# Mutating a minibinder against a Klebsiella methyltransferase

The target is a class I SAM-dependent methyltransferase from Klebsiella pneumoniae.

Target sequence: NYNISLMDLNKASLKTASARIGKARIRYEVQHNVFESYPEELHGKFDSISMYYLLHCLPGAMVDKGVVIKNVKAALTKDGILYGATILGDGVMHNSFSSKLMRIYNHKGIFSNMSDSEEGLKNGPFFALIRRHTTNTGAFYSFFEPRLNRIGIMPPILRPFSHFCIR

Starting binder: GRSLDDILEDVIDRLGHQHLAALLEYGQRLQAAPKDSPEFREILRQAREQIRRLREDLRRARVEGGDELIRTVRRYFRRIASR

Computed backbone of the complex, before any changes:
């Protein structure tokens, strides 16, 4: 008793992901800019939201990305969680190869993560209980509510557990 | 010879960023996965496939320094796998 919703700015990516998951499991398929407020029908609907490898690609400094998290929070149920990962650019060690890619990608505008830091994430809505991985190939900040995944994925009898994958 | 920076810029300009961005992501995911787990092995398999596709595209486009880039990428993943 579990459904999945998808958000992406790219329609082709949504189609591909929807086909991989199986359309019978998809509740919402939303082409949307994460900087914009979500349609009201999505508010308070999701028990978990994932955001993997997105924040480092979003334009602006870490503070400018705060609205993205605010919009996610509006979509979460009362006890819902946000989890995911990002590539940090500040306060972390990158090896030679990843440092070169980070510099080039930021110069070309493919990444905008030079000010993305663990401290910035700890002051944002990601500060809940988080499994963290920091490596010399690029800081990896992972967050996850372990008890929800281990004990409570089973939905209440009256409604299914709802997950929102933001891409 | 060409610097690695010049090779990387050339690849991004001529082939797009998707190859190298995917490889960077796979490296990050490998660091997070328990070493030698089924998840680790699957991510590594996907990374090797991406390297093969990159090598094919480098040859087709006749990118100067493509072999050096492939060696660098393989070394990057070898270091992650040997941790």
């Amino acid at each position: 008793n579990y459904n999945i919703s998808l958000m992406d700015l790219n329609k082709a990516s949504l189609k591909t992901a929807s086909a991989r998951i199986g359309k019978a499991r998809i509740r919402y398929e939303v082409q949307h800019n994460v900087f914009e407020s979500y349609p009201e029908e999505l508010h308070g609907k999701f028990d978990s939201i994932s955001m993997y490898y997105l924040l480092h690609c979003l334009p602006g400094a870490m503070v400018d990305k705060g609205v993205v998290i605010k919009n996610v929070k509006a979509a979460l149920t009362k006890d819902g969680i946000l989890y995911g990962a990002t590539i940090l650019g500040d306060g972390v060690m990158h090896n030679s190869f990843s440092s070169k890619l980070m510099r080039i990608y930021n110069h070309k505008g493919i990444f905008s993560n030079m000010s993305d830091s663990e401290e910035g994430l700890k002051n944002g809505p990601f500060f809940a209980l988080i499994r963290r991985h920091t490596t010399n190939t690029g800081a990896f900040y992972s967050f996850f509510e372990p008890r929800l995944n281990r004990i409570g994925i089973m939905p209440p009898i009256l409604r299914p557990f709802s997950h929102f994958c933001i891409r | 010879g060409r610097s690695l920076d010049d090779i990387l810029e050339d690849v991004i300009d001529r082939l797009g960023h998707q190859h190298l961005a995917a490889l960077l992501e796979y490296g990050q995911r490998l660091q997070a996965a328990p070493k030698d787990s089924p998840e680790f092995r699957e991510i590594l398999r996907q990374a090797r496939e991406q390297i093969r596709r990159l090598r094919e595209d480098l040859r087709r486009a006749r990118v100067e320094g493509g072999d050096e880039l492939i060696r660098t990428v393989r070394r990057y993943f070898r270091r992650i796998a040997s941790r």

All structures and binding changes described here are computational predictions, not measurements.

## R29Q

R29, in the binder's second helix, rests against the target's loop residue Y53. Replacing it with glutamine is expected to enhance affinity, and this mutant becomes the parent. Q29 still touches Y53, while binder L8 loses contact with target K100. These contacts do not explain the gain, though a shorter, uncharged side chain may be easier to accommodate here.

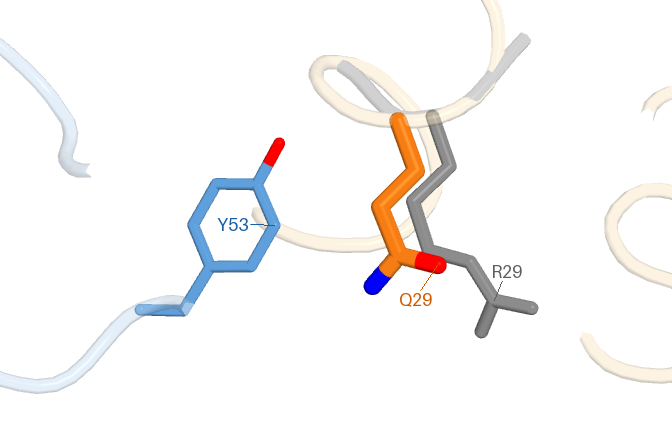
R29Q beside target Y53, with the old side chain in gray, the new one in orange and target residues in blue. Here and below, any dashes link polar atoms that lie close in one sampled model; some don't hold up in repeat predictions, and the text doesn't count them.

## L8M and T72S

Binder L8, in the first helix, contacts target L101 and I104, while T72, in the fourth, touches target F97. The double mutant is a better predicted binder, so both mutations are carried forward. M8 keeps the leucine's partners and also reaches F97 and K100, whereas S72 only grazes F97. Flexible methionine plausibly fits this largely hydrophobic helix face better, but neither mutation is tested alone, so the credit cannot be assigned.

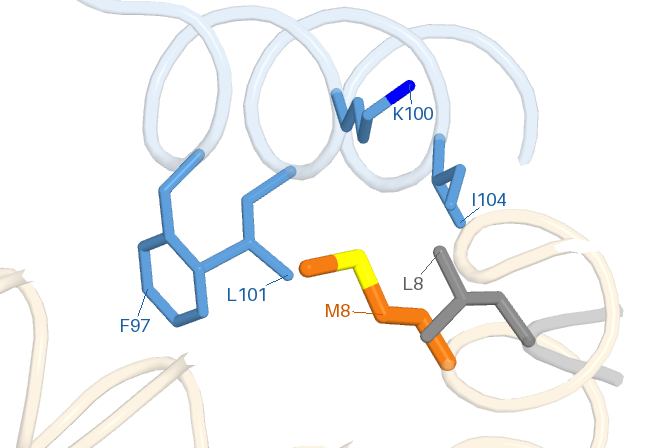
L8M with target F97, K100, L101 and I104.

## E9D and E25W

Binder E9 lies against target K108 and forms a salt bridge with it, and E25, in the second helix, touches target Y53. Together the mutations are predicted to be deleterious, and the parent stays. D9 keeps the salt bridge but loses the packing. W25 hydrogen bonds to Y53 and reaches the target's strand residues A85 and I87, but the binder shifts and its Q29 leaves Y53. Making room for tryptophan may cost more than the new contacts return, although the shortened acid could also contribute.

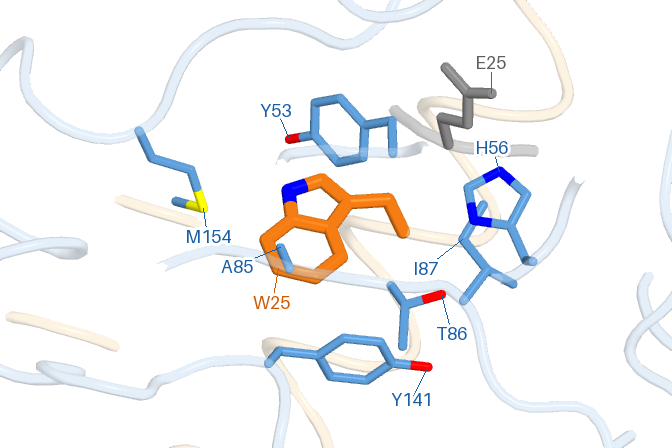
E25W among target residues including Y53, A85 and I87.

## A21M and Y76W

Binder A21, in the second helix, touches target Y105 and makes a backbone hydrogen bond to it. Y76, in the fourth helix, covers target N95 and F97. Enlarging both is expected to reduce affinity sharply, and neither mutation is kept. M21 adds a contact with target F111 and W76 retains the tyrosine's partners, yet the binder moves. Extra bulk at either site could prevent the helices from seating as before.

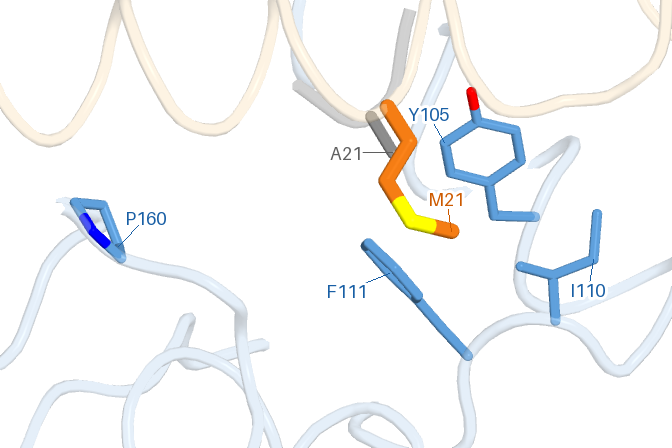
A21M near target Y105, I110 and F111.

## L20S

Binder L20, in the second helix, meets target L101. The serine mutant is a far poorer predicted binder and is dropped. The model cannot place it on the target with confidence, so there are no new contacts to interpret. A small polar side chain probably leaves a gap where leucine provides a close hydrophobic fit.

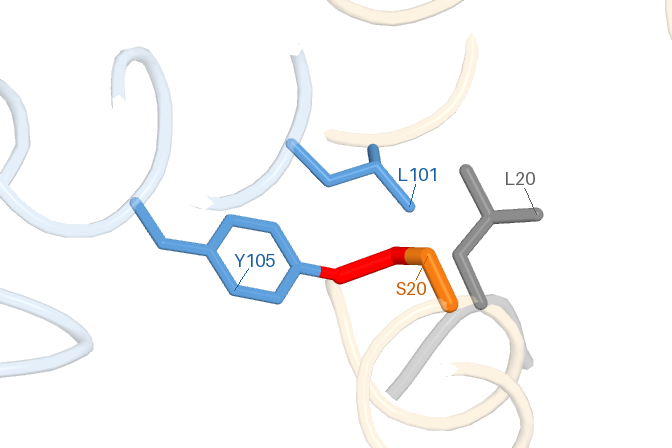
L20S with target L101 and Y105.

## Q29R

Binder Q29 touches target Y53, and this mutation restores the original arginine. The reversion is predicted to be strongly deleterious, so glutamine stays. R29 still contacts Y53, but the binder sits differently. The result agrees with the first mutant and shows that side chains with the same partner need not be equivalent. Whether length or charge is responsible remains open.

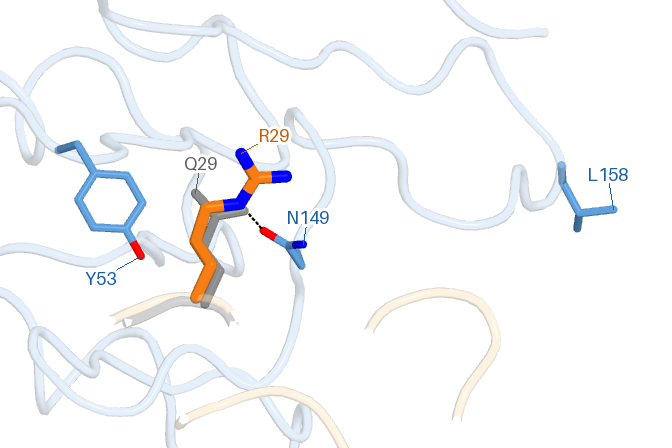
Q29R near target Y53, N149 and L158.

## D5S and E39K

Binder D5, in the first helix, lies against target K100 and forms salt bridges with K100 and R103. E39, in the third helix, has no consistent partner on the target. The pair is expected to reduce affinity and is not adopted. S5 merely brushes target K100 and I104, and K39 remains out of contact. Losing the salt bridges is the likeliest cause, though the charge reversal at 39 could act indirectly.

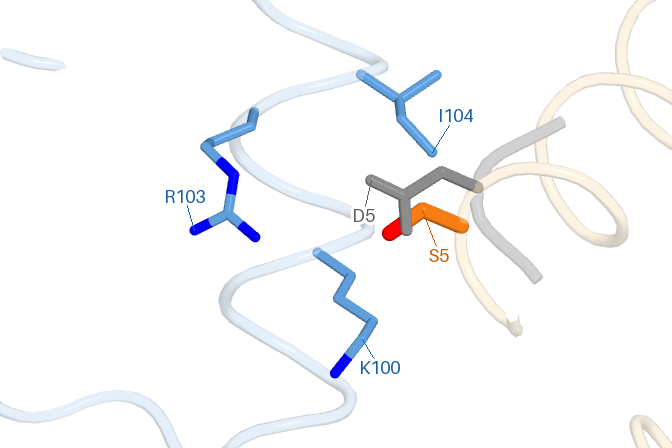
D5S with target K100, R103 and I104.

## S72W

Binder S72 makes only glancing contact with target F97. Tryptophan here gives a poorer predicted binder, and the parent keeps serine. W72 does settle against target S96 and F97, so the contacts alone do not account for the loss. The large ring may fit awkwardly into a space that accepts serine or threonine.

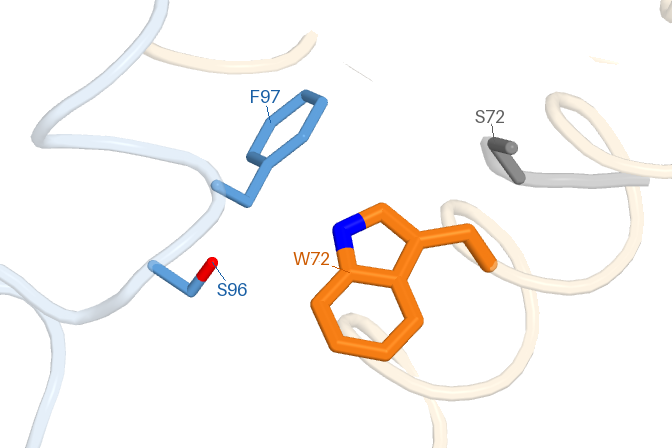
S72W beside target S96 and F97.

## A32W and E39Y

In the parent, neither binder A32, in the second helix, nor E39 touches the target consistently. Making both aromatic is predicted to be highly deleterious, and both mutations are discarded. No reliable binding arrangement emerges. Since A32 touches target F140 in the starting design, tryptophan might crowd that strand, but an effect of Y39 cannot be excluded.

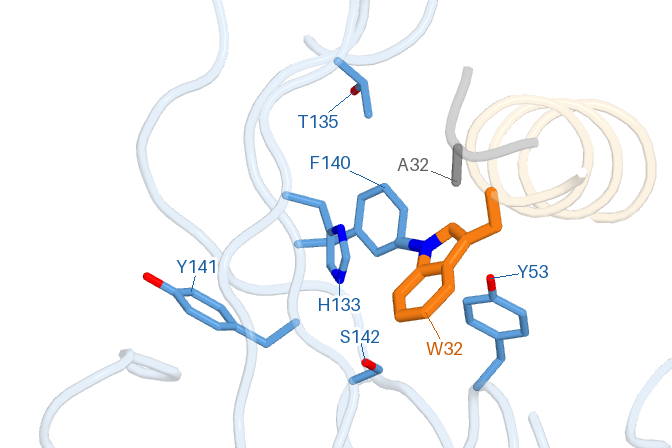
A32W near target residues including Y53, T135 and F140.

## A21Y

This mutation again replaces binder A21, which sits against target Y105 and hydrogen bonds to it through the backbone. Tyrosine is expected to reduce affinity, so alanine remains. Y21 contacts target Y105 and F111 and hydrogen bonds to H56, but its backbone bond is gone and the binder shifts. In the first helix, binder E9 and I12 lose their packing against target K108, and D13 loses its salt bridge to it. Together with the methionine mutant, this suggests that bulk at 21 gains local contacts while disturbing the wider fit.

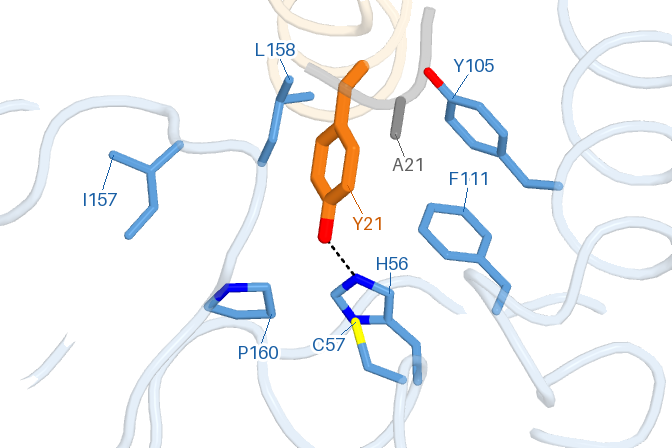
A21Y among target residues including H56, Y105 and F111.

## E25T

Binder E25 rests against target Y53. The threonine mutant is a poorer predicted binder and is set aside. T25 still touches Y53, but the binder moves, and its Q29 loses Y53 while E9 slides from target K108 to I104. Both replacements tried at 25 remove a negative charge and accompany a shift, so glutamate may help position this helix. Threonine, branched close to the backbone, is also less suited to helices.

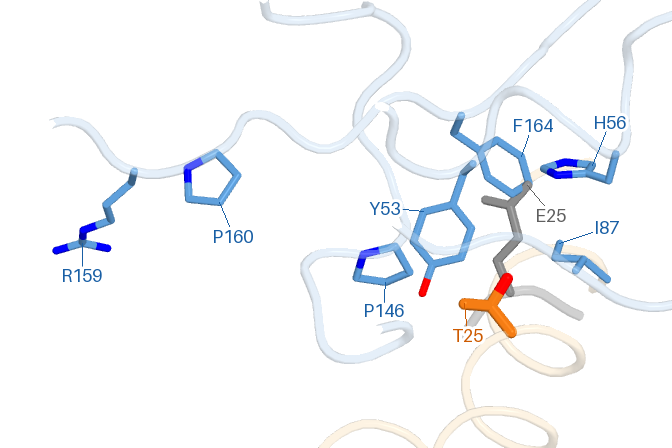
E25T among target residues including Y53, I87 and R159.

## L20F

Here binder L20, the partner of target L101, becomes a larger residue that is still hydrophobic. Phenylalanine is expected to reduce affinity greatly, and leucine is retained. As with serine, the predicted complex is too uncertain to read. Hydrophobicity alone is apparently insufficient, and the site seems to need leucine's size and shape.

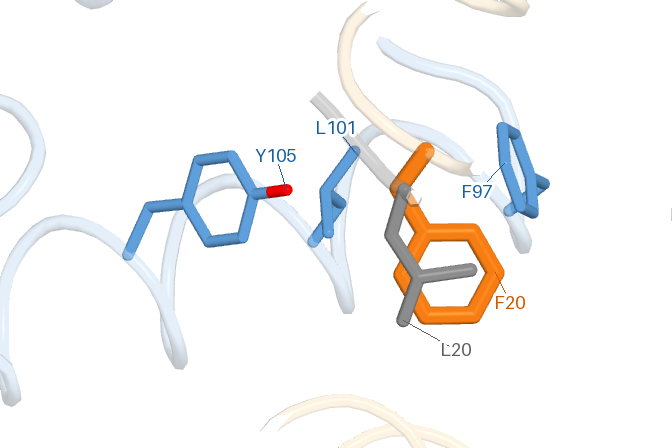
L20F with target F97, L101 and Y105.

## I12W

Binder I12, in the first helix, nestles against target Y105 and K108. Tryptophan is predicted to be severely deleterious, leaving the parent unchanged. The model finds no dependable placement for this mutant. A broad, rigid ring probably cannot fit where compact isoleucine meets the target helix.

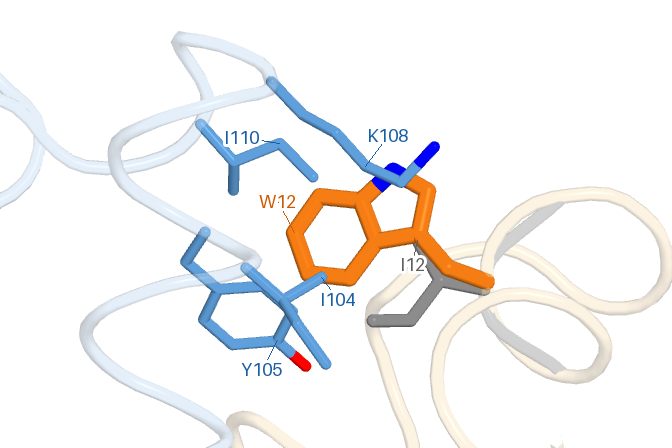
I12W, overlaid on the parent's pose, with target I104, Y105, K108 and I110.

## D5Y and L24H

Binder D5 pairs with the positive charges of target K100 and R103, while L24, in the second helix, contacts target I87, S98 and F111. This combination is a much poorer predicted binder and goes no further. Y5 lies along target K100, R103 and I104 but cannot form salt bridges. H24 trades F111 for L101, and the binder shifts. Either the lost charge or a polar ring in a mostly hydrophobic site could be responsible.

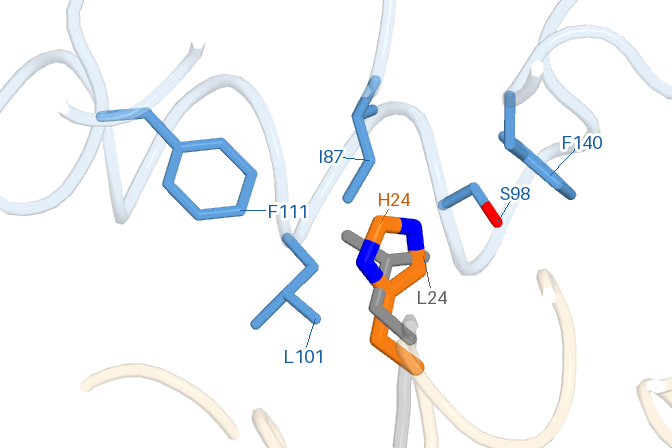
L24H among target residues including I87, S98, L101 and F111.

## L23V

Binder L23, in the second helix, makes no lasting contact with the target. Valine is predicted to be beneficial, and this mutant becomes the parent. Although smaller, V23 touches target F97. Its neighbor L24 gains target Y105, while Q29 loses Y53. Trimming the side chain may let this stretch of helix settle closer to the hydrophobic surface.

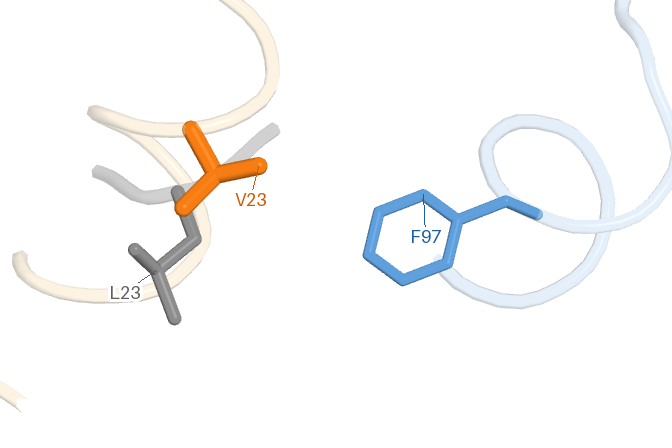
L23V beside target F97.

## D5E

Binder D5 has salt bridges to target K100 and R103, and glutamate preserves its charge on a longer side chain. The mutation is predicted to be neutral, and the parent keeps aspartate. E5 still lies against K100 but forms a salt bridge only with R103. Given the serine and tyrosine double mutants, negative charge may matter more here than exact geometry.

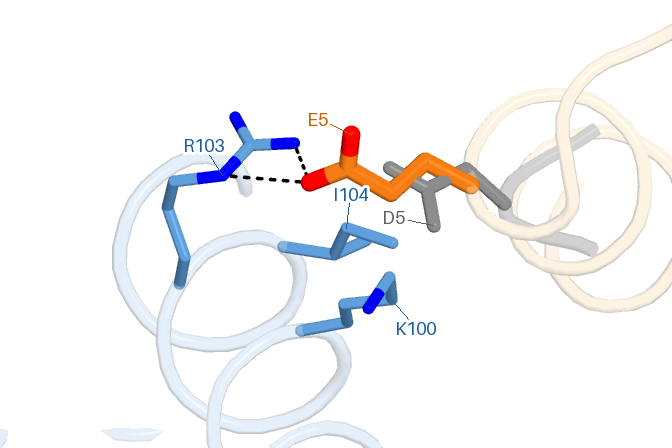
D5E with target K100, R103 and I104.

## The final design

The best design carries L8M, L23V, R29Q and T72S, and is a far better predicted binder than the starting sequence, with a confidently modelled interface.

Final binder: GRSLDDIMEDVIDRLGHQHLAAVLEYGQQLQAAPKDSPEFREILRQAREQIRRLREDLRRARVEGGDELIRSVRRYFRRIASR

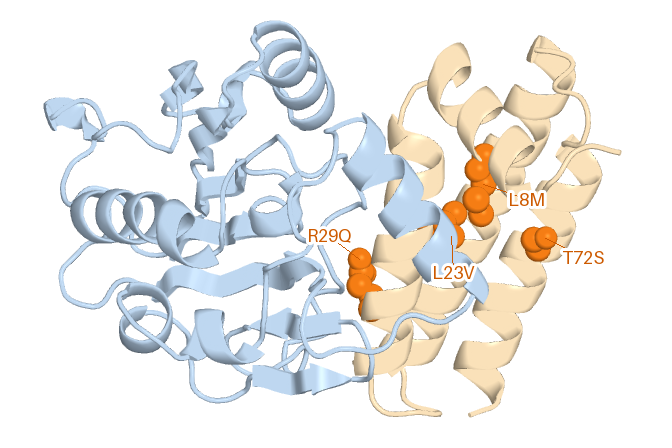
The final complex, with the target in pale blue, the binder in pale orange and the mutated side chains as orange spheres.

## What this target wants from a binder

The predictions favor closely fitting hydrophobic side chains against the target helix bearing F97, L101, I104 and Y105. Binder M8, I12, L20, V23 and L24 supply them, with L24 also reaching target I87 and F111. Binder H17 and A21 make backbone hydrogen bonds to Y105, and position 21 is best kept small. From the fourth helix, S72, V73 and Y76 cover F97.

Around this core, the model favors acids facing the target's basic residues: aspartate or glutamate at binder position 5 for K100 and R103, and D13 for K108. In the final complex, binder E25 forms a salt bridge with target R159, and both E25 and Q28 hydrogen bond to target Y53. Glutamine is preferred to arginine at binder position 29.

The predictions argue against large aromatics at binder positions 12, 20, 21 and 72, serine at 20 and threonine at 25. Removing the charge at 5 or placing histidine at 24 also looks unfavorable, though that evidence comes only from double mutants. Added contacts alone are a poor guide, since bulky mutants that gain them while displacing the binder are predicted to bind more weakly.